# Designing a minibinder for a RiboL-PSP-HEPN domain-containing protein

The target is a RiboL-PSP-HEPN domain-containing protein from Paenibacillaceae.

Target sequence: MTMIFDITNSKEYFNTERVYYNGLANQCIELLDELLILVEATQDLKELEYRYTNLLVILRFIDVEYSYLQQVVNQLRTTGSSIRPVEFLMHLKNYLVHVDSFIDYLDGFLEVLSEQADLNYRFDRKSINEFDLINSIRNQIHHESLPTVDYNHKSYAPAHGDFAPVSSTVFEIRMRWPMTKVDVPSIDLERLINDSKNAIKTKFESIVDSLLEEVRKKSIIL

Starting binder sequence: MSRREEAFRLAKKMRAVYERIDRGEEPTEEELRDLIRTFRELAEATGRKPQYNFVLRRRADRIRDILRASGHPELIEEVDEIEDE

Backbone model:
């Protein structure tokens, strides 16, 4: 029997096309690598590497789907048409699932790291309130119904009697669920994918900073 | 300064170079050779062979990608030598 790929071997997933250099996977992994060098978790490196590889891969899934969805947003703004709705809905669903899975994978990685390095750190999943909306949307799409995607054109004109120096056009691409029993609000697509991507990066940076602090506390006590 | 704090410092130095390249700055051959030298110092400071340390393996692969992208694939052999030590 021939193994086609080994998910525990991180080397297979370090192919870094230029398009990924500024993505979440590389940005987050560079910070994590610095932490891991300092910690030197030497026990059971295979499990830590396995969890690390899972994080890298799920972040790359998010990068791929974000890139696709952002290109669709740009196409709709510039040409106003020519998307494939079934393909778009599939990628939207995948993006939301991957963002949600990232939280689970991160939790598992941090548990192993904290045990291996004997760190006093607990990941609080509830501390990531930004993802409650994402989880609600993912649950809706995965279990209940798919959204209608609307292209909204908004023009802002100066108020009569008051001076507003800007006459501007804002293009919105909104998701809405057309039935009265849907709990998920109407959502600006571009805002959703950008806010969630930024929230992942910001939360990851915060977690790494907290872990660095814990590692340095142990070094001083010794 | 401990070997681990020195390794951390070296890793941050390498990341600063990555970030300049990612912003579109073109590295000179001298900068690329300095990056390889810094990686060698990092590997020595960690006290582990790069082939058995997945963090160092990732760093080696990142340097190889940079060397290819900047037109200096001839320098890859030097990275391979560090990884095989």
């Amino acid at each position: 029997m021939t193994m086609i790929f080994d998910i525990t071997n991180s080397k297979e997933y370090f192919n870094t096309e230029r398009v990924y250099y500024n993505g979440l996977a590389n940005q987050c992994i560079e910070l994590l690598d610095e932490l891991l060098i300092l910690v030197e978790a030497t026990q059971d490196l295979k499990e830590l590497e396995y969890r690390y590889t899972n994080l890298l891969v799920i972040l790359r899934f998010i990068d791929v789907e974000y890139s696709y969805l952002q290109q669709v947003v740009n196409q709709l703004r510039t040409t106003g048409s020519s998307i494939r709705p079934v393909e778009f809905l599939m990628h939207l669903k995948n993006y939301l699932v991957h963002v949600d899975s990232f939280i689970d994978y991160l939790d598992g990685f941090l548990e192993v790291l904290s045990e291996q390095a004997d760190l006093n750190y607990r990941f609080d999943r509830k501390s990531i309130n930004e993802f409650d909306l994402i989880n609600s949307i993912r649950n809706q799409i995965h279990h209940e119904s798919l959204p209608t995607v609307d292209y909204n054109h908004k023009s802002y004109a100066p108020a009569h009697g008051d001076f507003a120096p800007v006459s501007s056009t804002v293009f919105e691409i909104r998701m809405r669920w057309p039935m009265t029993k849907v709990d998920v609000p109407s959502i600006d697509l571009e805002r959703l994918i950008n806010d969630s991507k930024n929230a992942i990066k910001t939360k990851f940076e915060s977690i790494v900073d907290s872990l660095l602090e814990e590692v340095r506390k142990k070094s001083i006590i010794l | 300064m401990s070997r681990r704090e020195e390794a951390f410092r070296l890793a941050k130095k390498m990341r600063a170079v990555y970030e300049r390249i990612d912003r579109g700055e073109e590295p000179t051959e001298e900068e690329l050779r300095d990056l390889i030298r810094t990686f060698r110092e990092l590997a020595e400071a960690t006290g582990r062979k790069p082939q058995y340390n997945f963090v160092l393996r990732r760093r080696a692969d990142r340097i190889r990608d940079i060397l290819r992208a900047s037109g200096h694939p001839e320098l890859i052999e030097e990275v391979d030598e560090i990884e095989d030590e």

All structures and binding effects described here are computed, not measured.

## The target's Ile37, Leu38 and their neighbours

With the starting binder as the baseline, what does Leu42Val/Arg58Phe do in its second and third helices?

Result: The pair is predicted to diminish binding. Binder Leu42 lay against the target's Ile37, while Arg58 touched target Phe14 and Ile29, formed salt bridges with Glu30 and Asp33, and hydrogen-bonded to the target's Tyr52. The variant cannot be placed reliably. Losing a positive charge beside acidic residues is a plausible cause, but the shortened side chain at 42 could also matter.

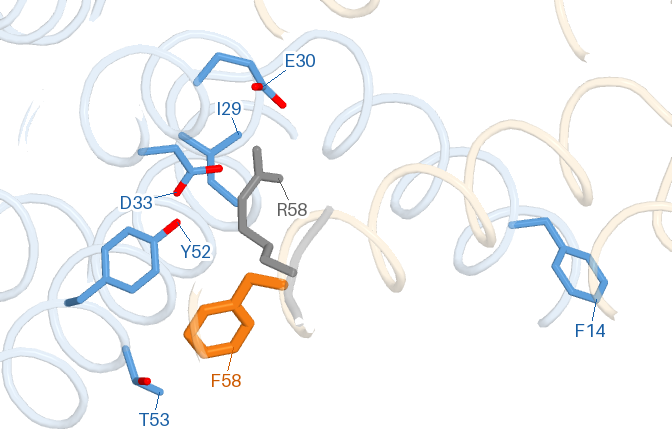
Arg58Phe with the target's Phe14, Ile29, Glu30, Asp33 and Tyr52, showing the old side chain in gray, the new one in orange and target residues in blue. Only one of the repeated predictions is pictured each time, with dashes for its possible hydrogen bonds; the text counts only contacts that most of the models share.

How does Phe8Lys, in the binder's first helix, fare?

Result: It scores below the baseline. The ring of Phe8 rested on the target's Glu34, Leu38 and Leu212, and with lysine no dependable binding arrangement emerges. A flexible, charged chain is probably a poor cover for the leucines, even with a glutamate nearby.

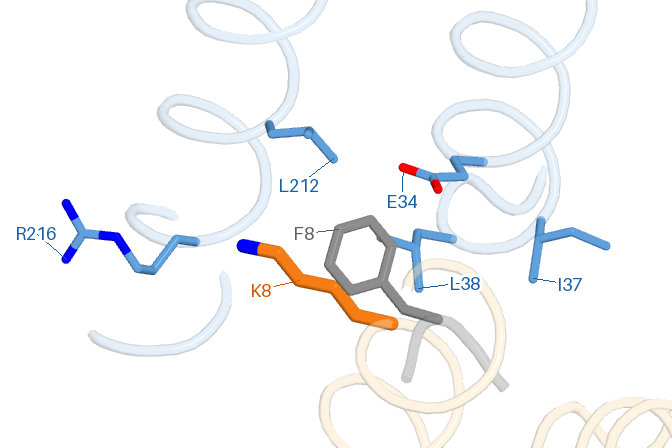
Phe8Lys with the target's Glu34, Leu38 and Leu212.

What follows from Arg4Ile, a turn earlier in the same helix?

Result: This swap is predicted to boost binding and gives a new baseline. Arg4 touched the target's Leu38 and Glu40, with a salt bridge to Glu40 and a hydrogen bond to the Val39 backbone. Ile4 only grazes target Ile37, Leu38 and Glu40. Binder Ala7 and Phe8 now reach Ile37, while Leu42 leaves it and some other contacts lapse. A compact nonpolar residue may let the helix settle better against this greasy patch.

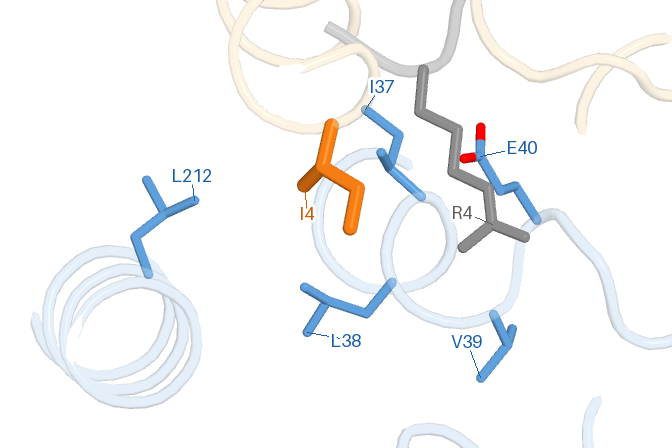
Arg4Ile with the target's Ile37, Leu38, Val39 and Glu40.

What is the effect of Thr46Tyr in the binder's second helix?

Result: The variant scores below the baseline, which keeps threonine. Thr46 just brushed the target's Glu40, whereas tyrosine lies on Ile37 and hydrogen-bonds to the Asp33 backbone. Binder Met1, Lys49 and Tyr52 also find new partners. These added contacts do not explain the decline.

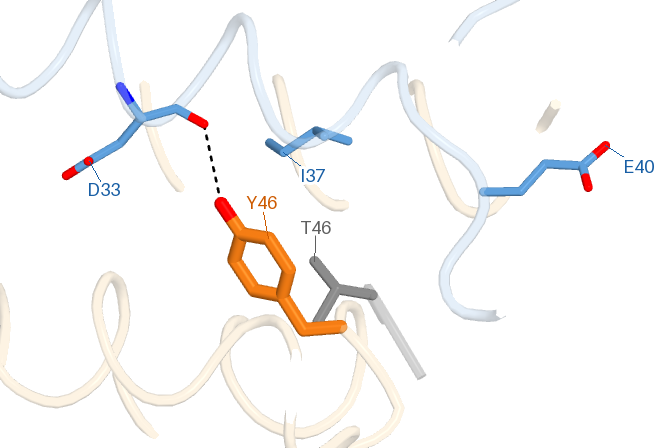
Thr46Tyr with the target's Asp33, Ile37 and Glu40.

## Around the target's Glu34 and Ile37

What happens with Lys12Arg/Asn53Arg, in the binder's first and third helices?

Result: Together the swaps are predicted to boost binding, and both join the baseline. Lys12 only skimmed the target's Glu34 and Leu212, but Arg12 lies along Glu34 and forms a salt bridge with it. Binder position 53 has no lasting target contact before or after. The binder shifts, seating Ile4 on target Ile37, Leu38 and Glu40 as Ala7 and Phe8 leave Ile37. Arginine's reach and broad charged tip may suit Glu34, though neither swap can be credited alone.

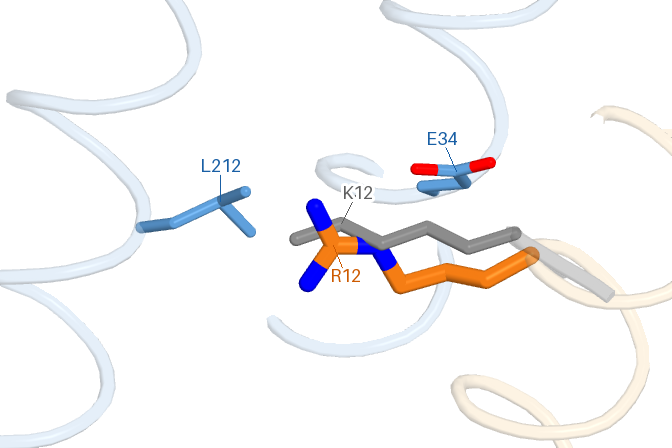
Lys12Arg with the target's Glu34 and Leu212.

Where does Arg12Lys/Tyr52Asp, in the same two helices, leave the binder?

Result: It falls below the baseline in predicted binding. Lys12 gives up the salt bridge to the target's Glu34. Binder Tyr52 lay against target Ile37 and hydrogen-bonded to its backbone, while aspartate holds no steady contact. The binder moves again, with Ile4 losing its hold and Ala7 and Phe8 returning to Ile37. Either swap could be responsible, so Arg12 and Tyr52 both stay.

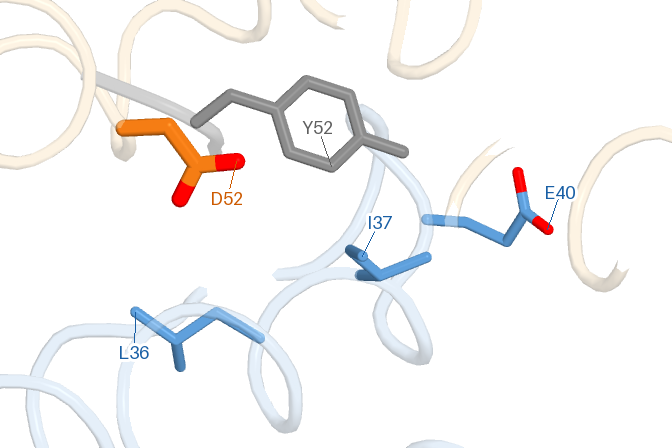
Tyr52Asp with the target's Leu36, Ile37 and Glu40.

How does Phe8Arg in the binder's first helix compare with the baseline?

Result: It is predicted to diminish binding sharply. Phenylalanine's contacts with the target's Glu34, Leu38 and Leu212 give way to a complex that cannot be modelled with confidence. Lysine and arginine have each scored lower here, suggesting that nonpolar coverage matters more than a possible salt bridge.

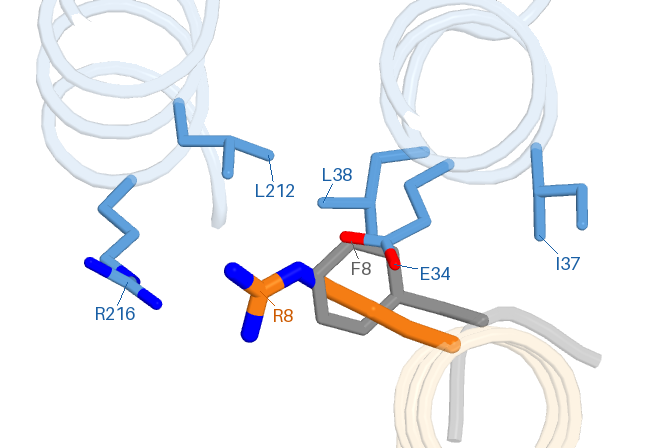
Phe8Arg with the target's Glu34, Leu38 and Leu212.

## The binder's third helix and the edge of its first

What does Gln51Tyr do near the start of the binder's third helix?

Result: Tyrosine scores below the baseline. Gln51 touched the target's Leu45. The ring keeps that contact, adds Leu36, Glu40, Ala41 and Leu48, and hydrogen-bonds to the Leu36 and Val39 backbones. Although other contacts also appear, binder Ile4 comes away from target Ile37 and Glu40, and binder Tyr52 loses its hydrogen bond to Ile37. The bulkier residue may gain its contacts at the expense of more useful ones.

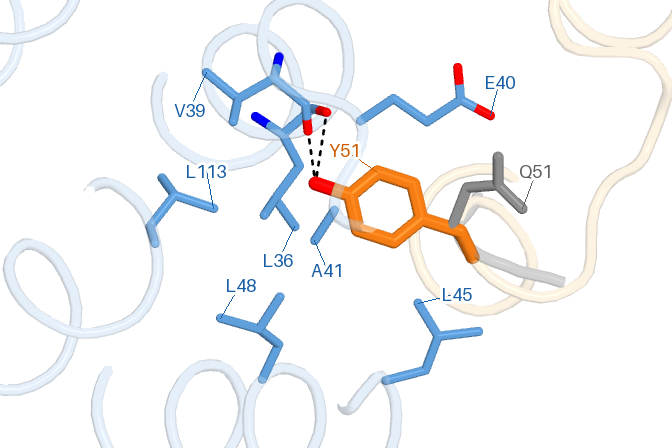
Gln51Tyr with the target's Leu36, Val39, Glu40, Ala41, Leu45 and Leu48.

Further along that helix, what comes of Arg58Ile?

Result: The swap is predicted to diminish binding. In this baseline Arg58 touches the target's Phe14 and Ile29. Isoleucine keeps both and adds the target's Tyr52, while binder Val55 picks up Ile37, so lost packing is not the explanation. Arginine paired with target Glu30 and Asp33 in the starting design, and its charge may still help here. That would also fit the earlier variant containing Phe58.

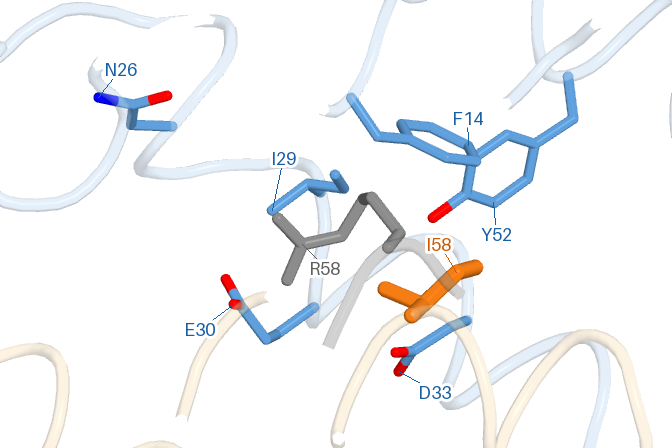
Arg58Ile with the target's Phe14, Ile29, Glu30, Asp33 and Tyr52.

What is the outcome of Glu5Phe/Arg62Gln, in the binder's first and third helices?

Result: This variant scores far below the baseline. Binder Glu5 had no persistent target contact, whereas Arg62 lay against the target's Asn26 and Glu30 and formed a salt bridge with Glu30. After the swaps, the binder's placement is uncertain. Neutral glutamine cannot replace that charge pair, which is a likely cause, but a contribution from Phe5 cannot be excluded.

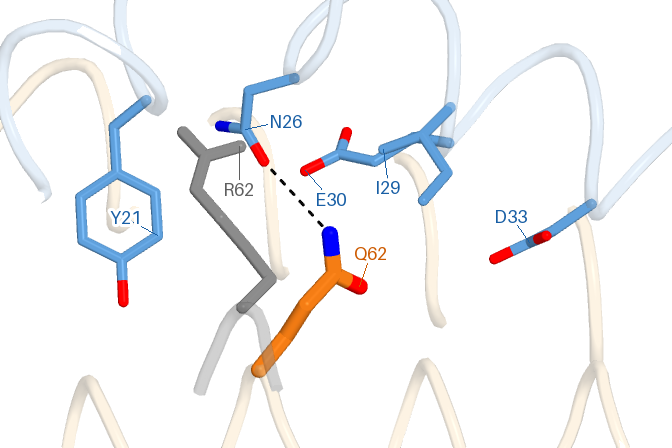
Arg62Gln with the target's Asn26, Glu30 and Asp33.

What about Asp22Asn, at the far end of the binder's first helix?

Result: Predicted binding is essentially unchanged, and the baseline keeps aspartate. Asp22 touched the target's Asn22, while the replacement lightly brushes target Tyr21, Asn22 and Gln27. Binder Ile21, Arg62 and Ile66 gain contacts with Tyr21 to no net effect. The charge at this edge seems to matter little.

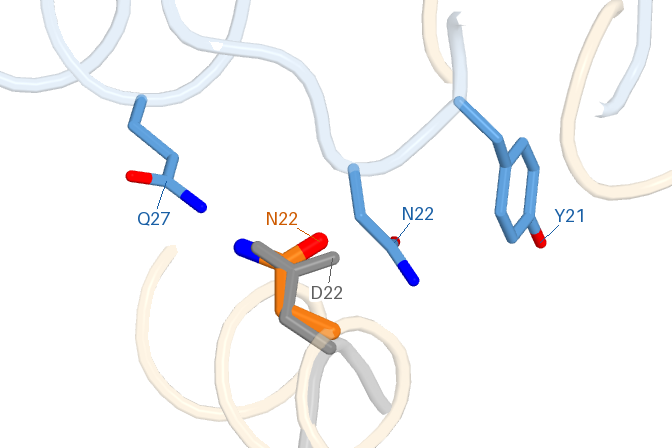
Asp22Asn with the target's Tyr21, Asn22 and Gln27.

How does Gln51Glu in the binder's third helix turn out?

Result: It is predicted to diminish binding greatly. Both residues touch the target's Leu45, so the contacts do not account for the drop. Glutamate is nearly the same shape as glutamine, which points to charge: a carboxylate may be unwelcome beside a leucine on an already acidic surface. Gln51 stays, having outscored both a larger residue and a charged one.

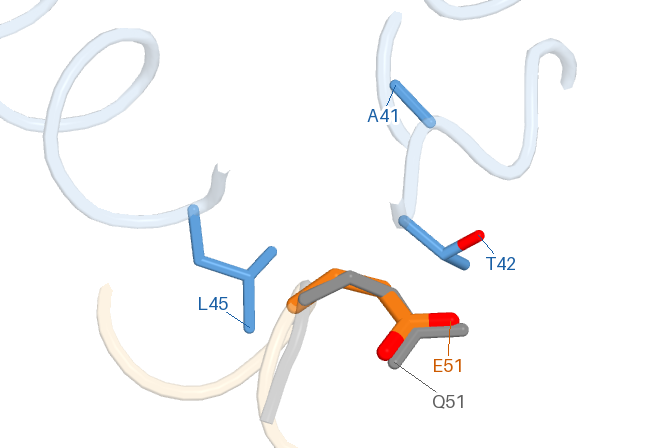
Gln51Glu with the target's Ala41, Thr42 and Leu45.

## The target's Glu30-to-Ile37 stretch and its margins

What does Val55Ile change in the binder's third helix?

Result: The variant scores above the baseline and replaces it. Valine and isoleucine both sit against the target's Asp33 and Leu36. With no new partner to explain the gain, the extra carbon may simply fill the same space more snugly.

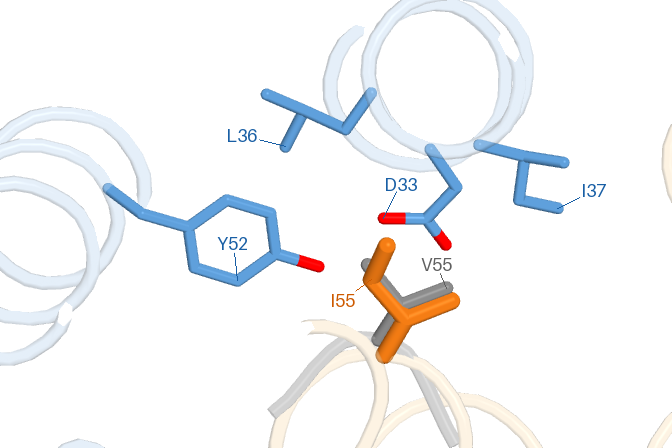
Val55Ile with the target's Asp33, Leu36 and Ile37.

How does Tyr52Ser/Arg59Phe, on either side of that position, fare?

Result: A large loss of binding is predicted. Serine loses binder Tyr52's packing and backbone hydrogen bond at the target's Ile37. Arg59 formed a salt bridge with target Asp33 and a hydrogen bond to the Glu30 backbone, whereas Phe59 touches Ile37 instead. The binder shifts, and Ile4, Phe8 and Arg12 each lose a contact as others form nearby. Both swaps remove specific polar interactions, and their shares of the loss cannot be separated.

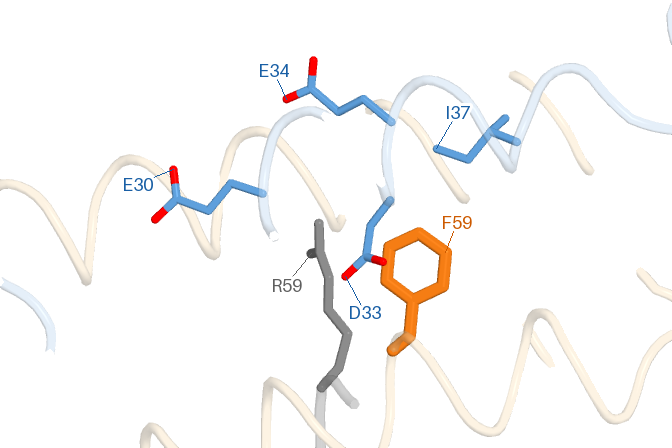
Arg59Phe with the target's Glu30, Asp33, Glu34 and Ile37.

What is the effect of Tyr18Phe in the binder's first helix?

Result: Removing the hydroxyl is predicted to boost binding, and Phe18 enters the baseline. Either ring rests on the target's Glu30, so the contacts leave the gain unexplained. The hydroxyl had no hydrogen bond to the target, and phenylalanine may avoid the cost of partly burying it.

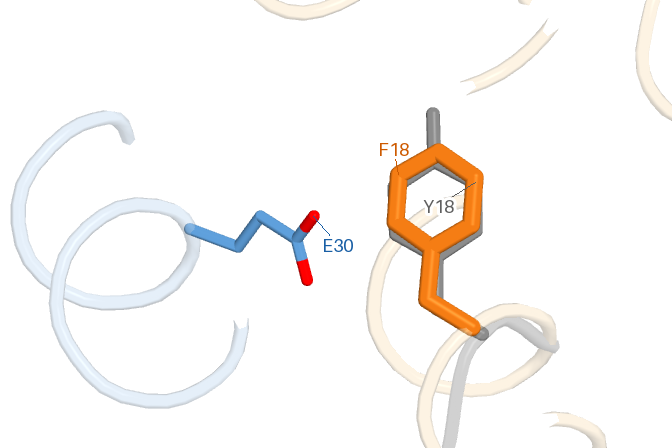
Tyr18Phe with the target's Glu30.

A turn along that helix, what does Ile21Val do?

Result: It scores about level with the baseline, which retains isoleucine. Neither side chain keeps a steady hold on the target, and a new contact between binder Asp65 and target Tyr21 brings no clear benefit. Position 21 appears peripheral.

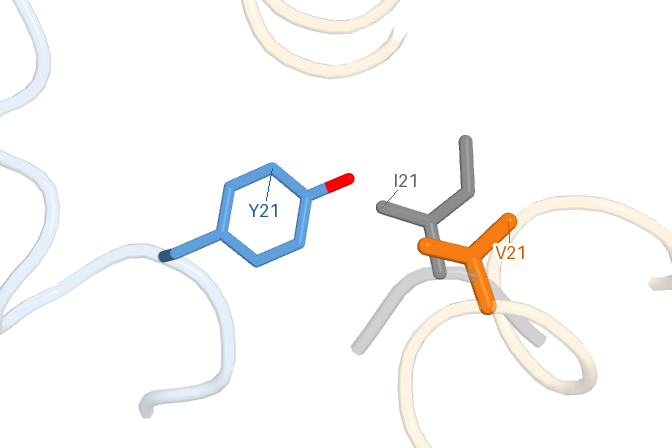
Ile21Val with the target's Tyr21.

What comes of Asp61Asn in the binder's third helix?

Result: Predicted binding holds roughly steady, and the swap is not carried forward. Asp61 had no consistent partner on the target, while asparagine touches the target's Phe14. Neither that contact nor the removal of the charge seems to count for much.

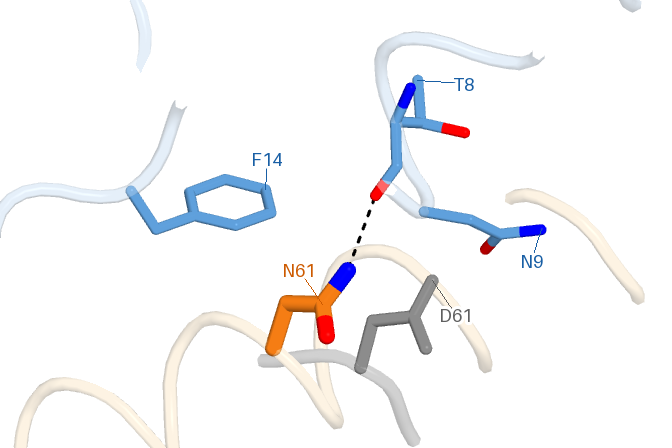
Asp61Asn with the target's Thr8, Asn9 and Phe14.

## The complex as a whole

The best design carries Arg4Ile/Lys12Arg/Tyr18Phe/Asn53Arg/Val55Ile. It scores far above the starting binder, and its interface is predicted with confidence.

Final binder sequence: MSRIEEAFRLARKMRAVFERIDRGEEPTEEELRDLIRTFRELAEATGRKPQYRFILRRRADRIRDILRASGHPELIEEVDEIEDE

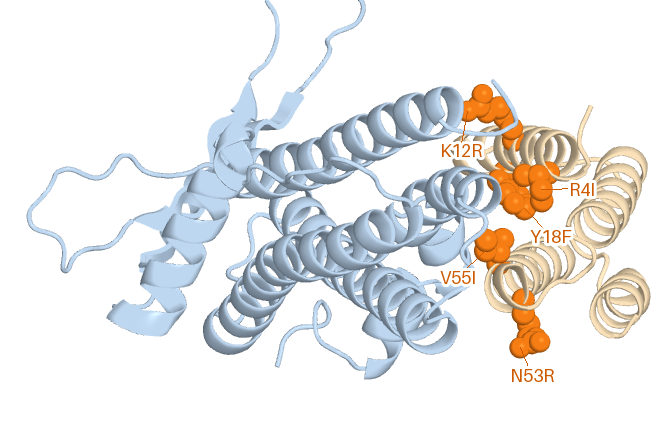
The whole final complex, with the target in pale blue, the binder in pale orange and the side chains that differ from the start as orange spheres.

## What this target wants from a binder

The predictions favor nonpolar side chains over the target's leucine-rich patches. In the binder's first helix, Ile4 covers target Ile37, Leu38 and Glu40, Phe8 covers Leu38 and Leu212, and Phe18 rests on Glu30. In the third, Ile55 meets target Asp33 and Leu36, and Phe54, which was never varied, spans Leu36, Leu48, Glu49 and the target's Tyr52. Neutral Gln51 is favored beside target Leu45. Binder Tyr52 supplies a ring and a hydrogen bond at target Ile37, though it was replaced only alongside other swaps.

They also favor arginines facing the target's acidic residues: binder Arg12 and Arg15 at Glu34, Arg58 and Arg62 at Glu30, Arg59 at Asp33, and Arg57 at Glu49. Only Arg58 was tested alone, and Arg15 and Arg57 were not varied. Positive charge is not helpful everywhere, since isoleucine outscores arginine at position 4.

The predictions argue against a positive charge at binder position 8, an acid at 51, and removing the arginines that face Glu30 and Asp33. Tyrosine at 46 or 51 adds contacts yet lowers predicted binding, while conservative swaps at 21, 22 and 61 make little difference.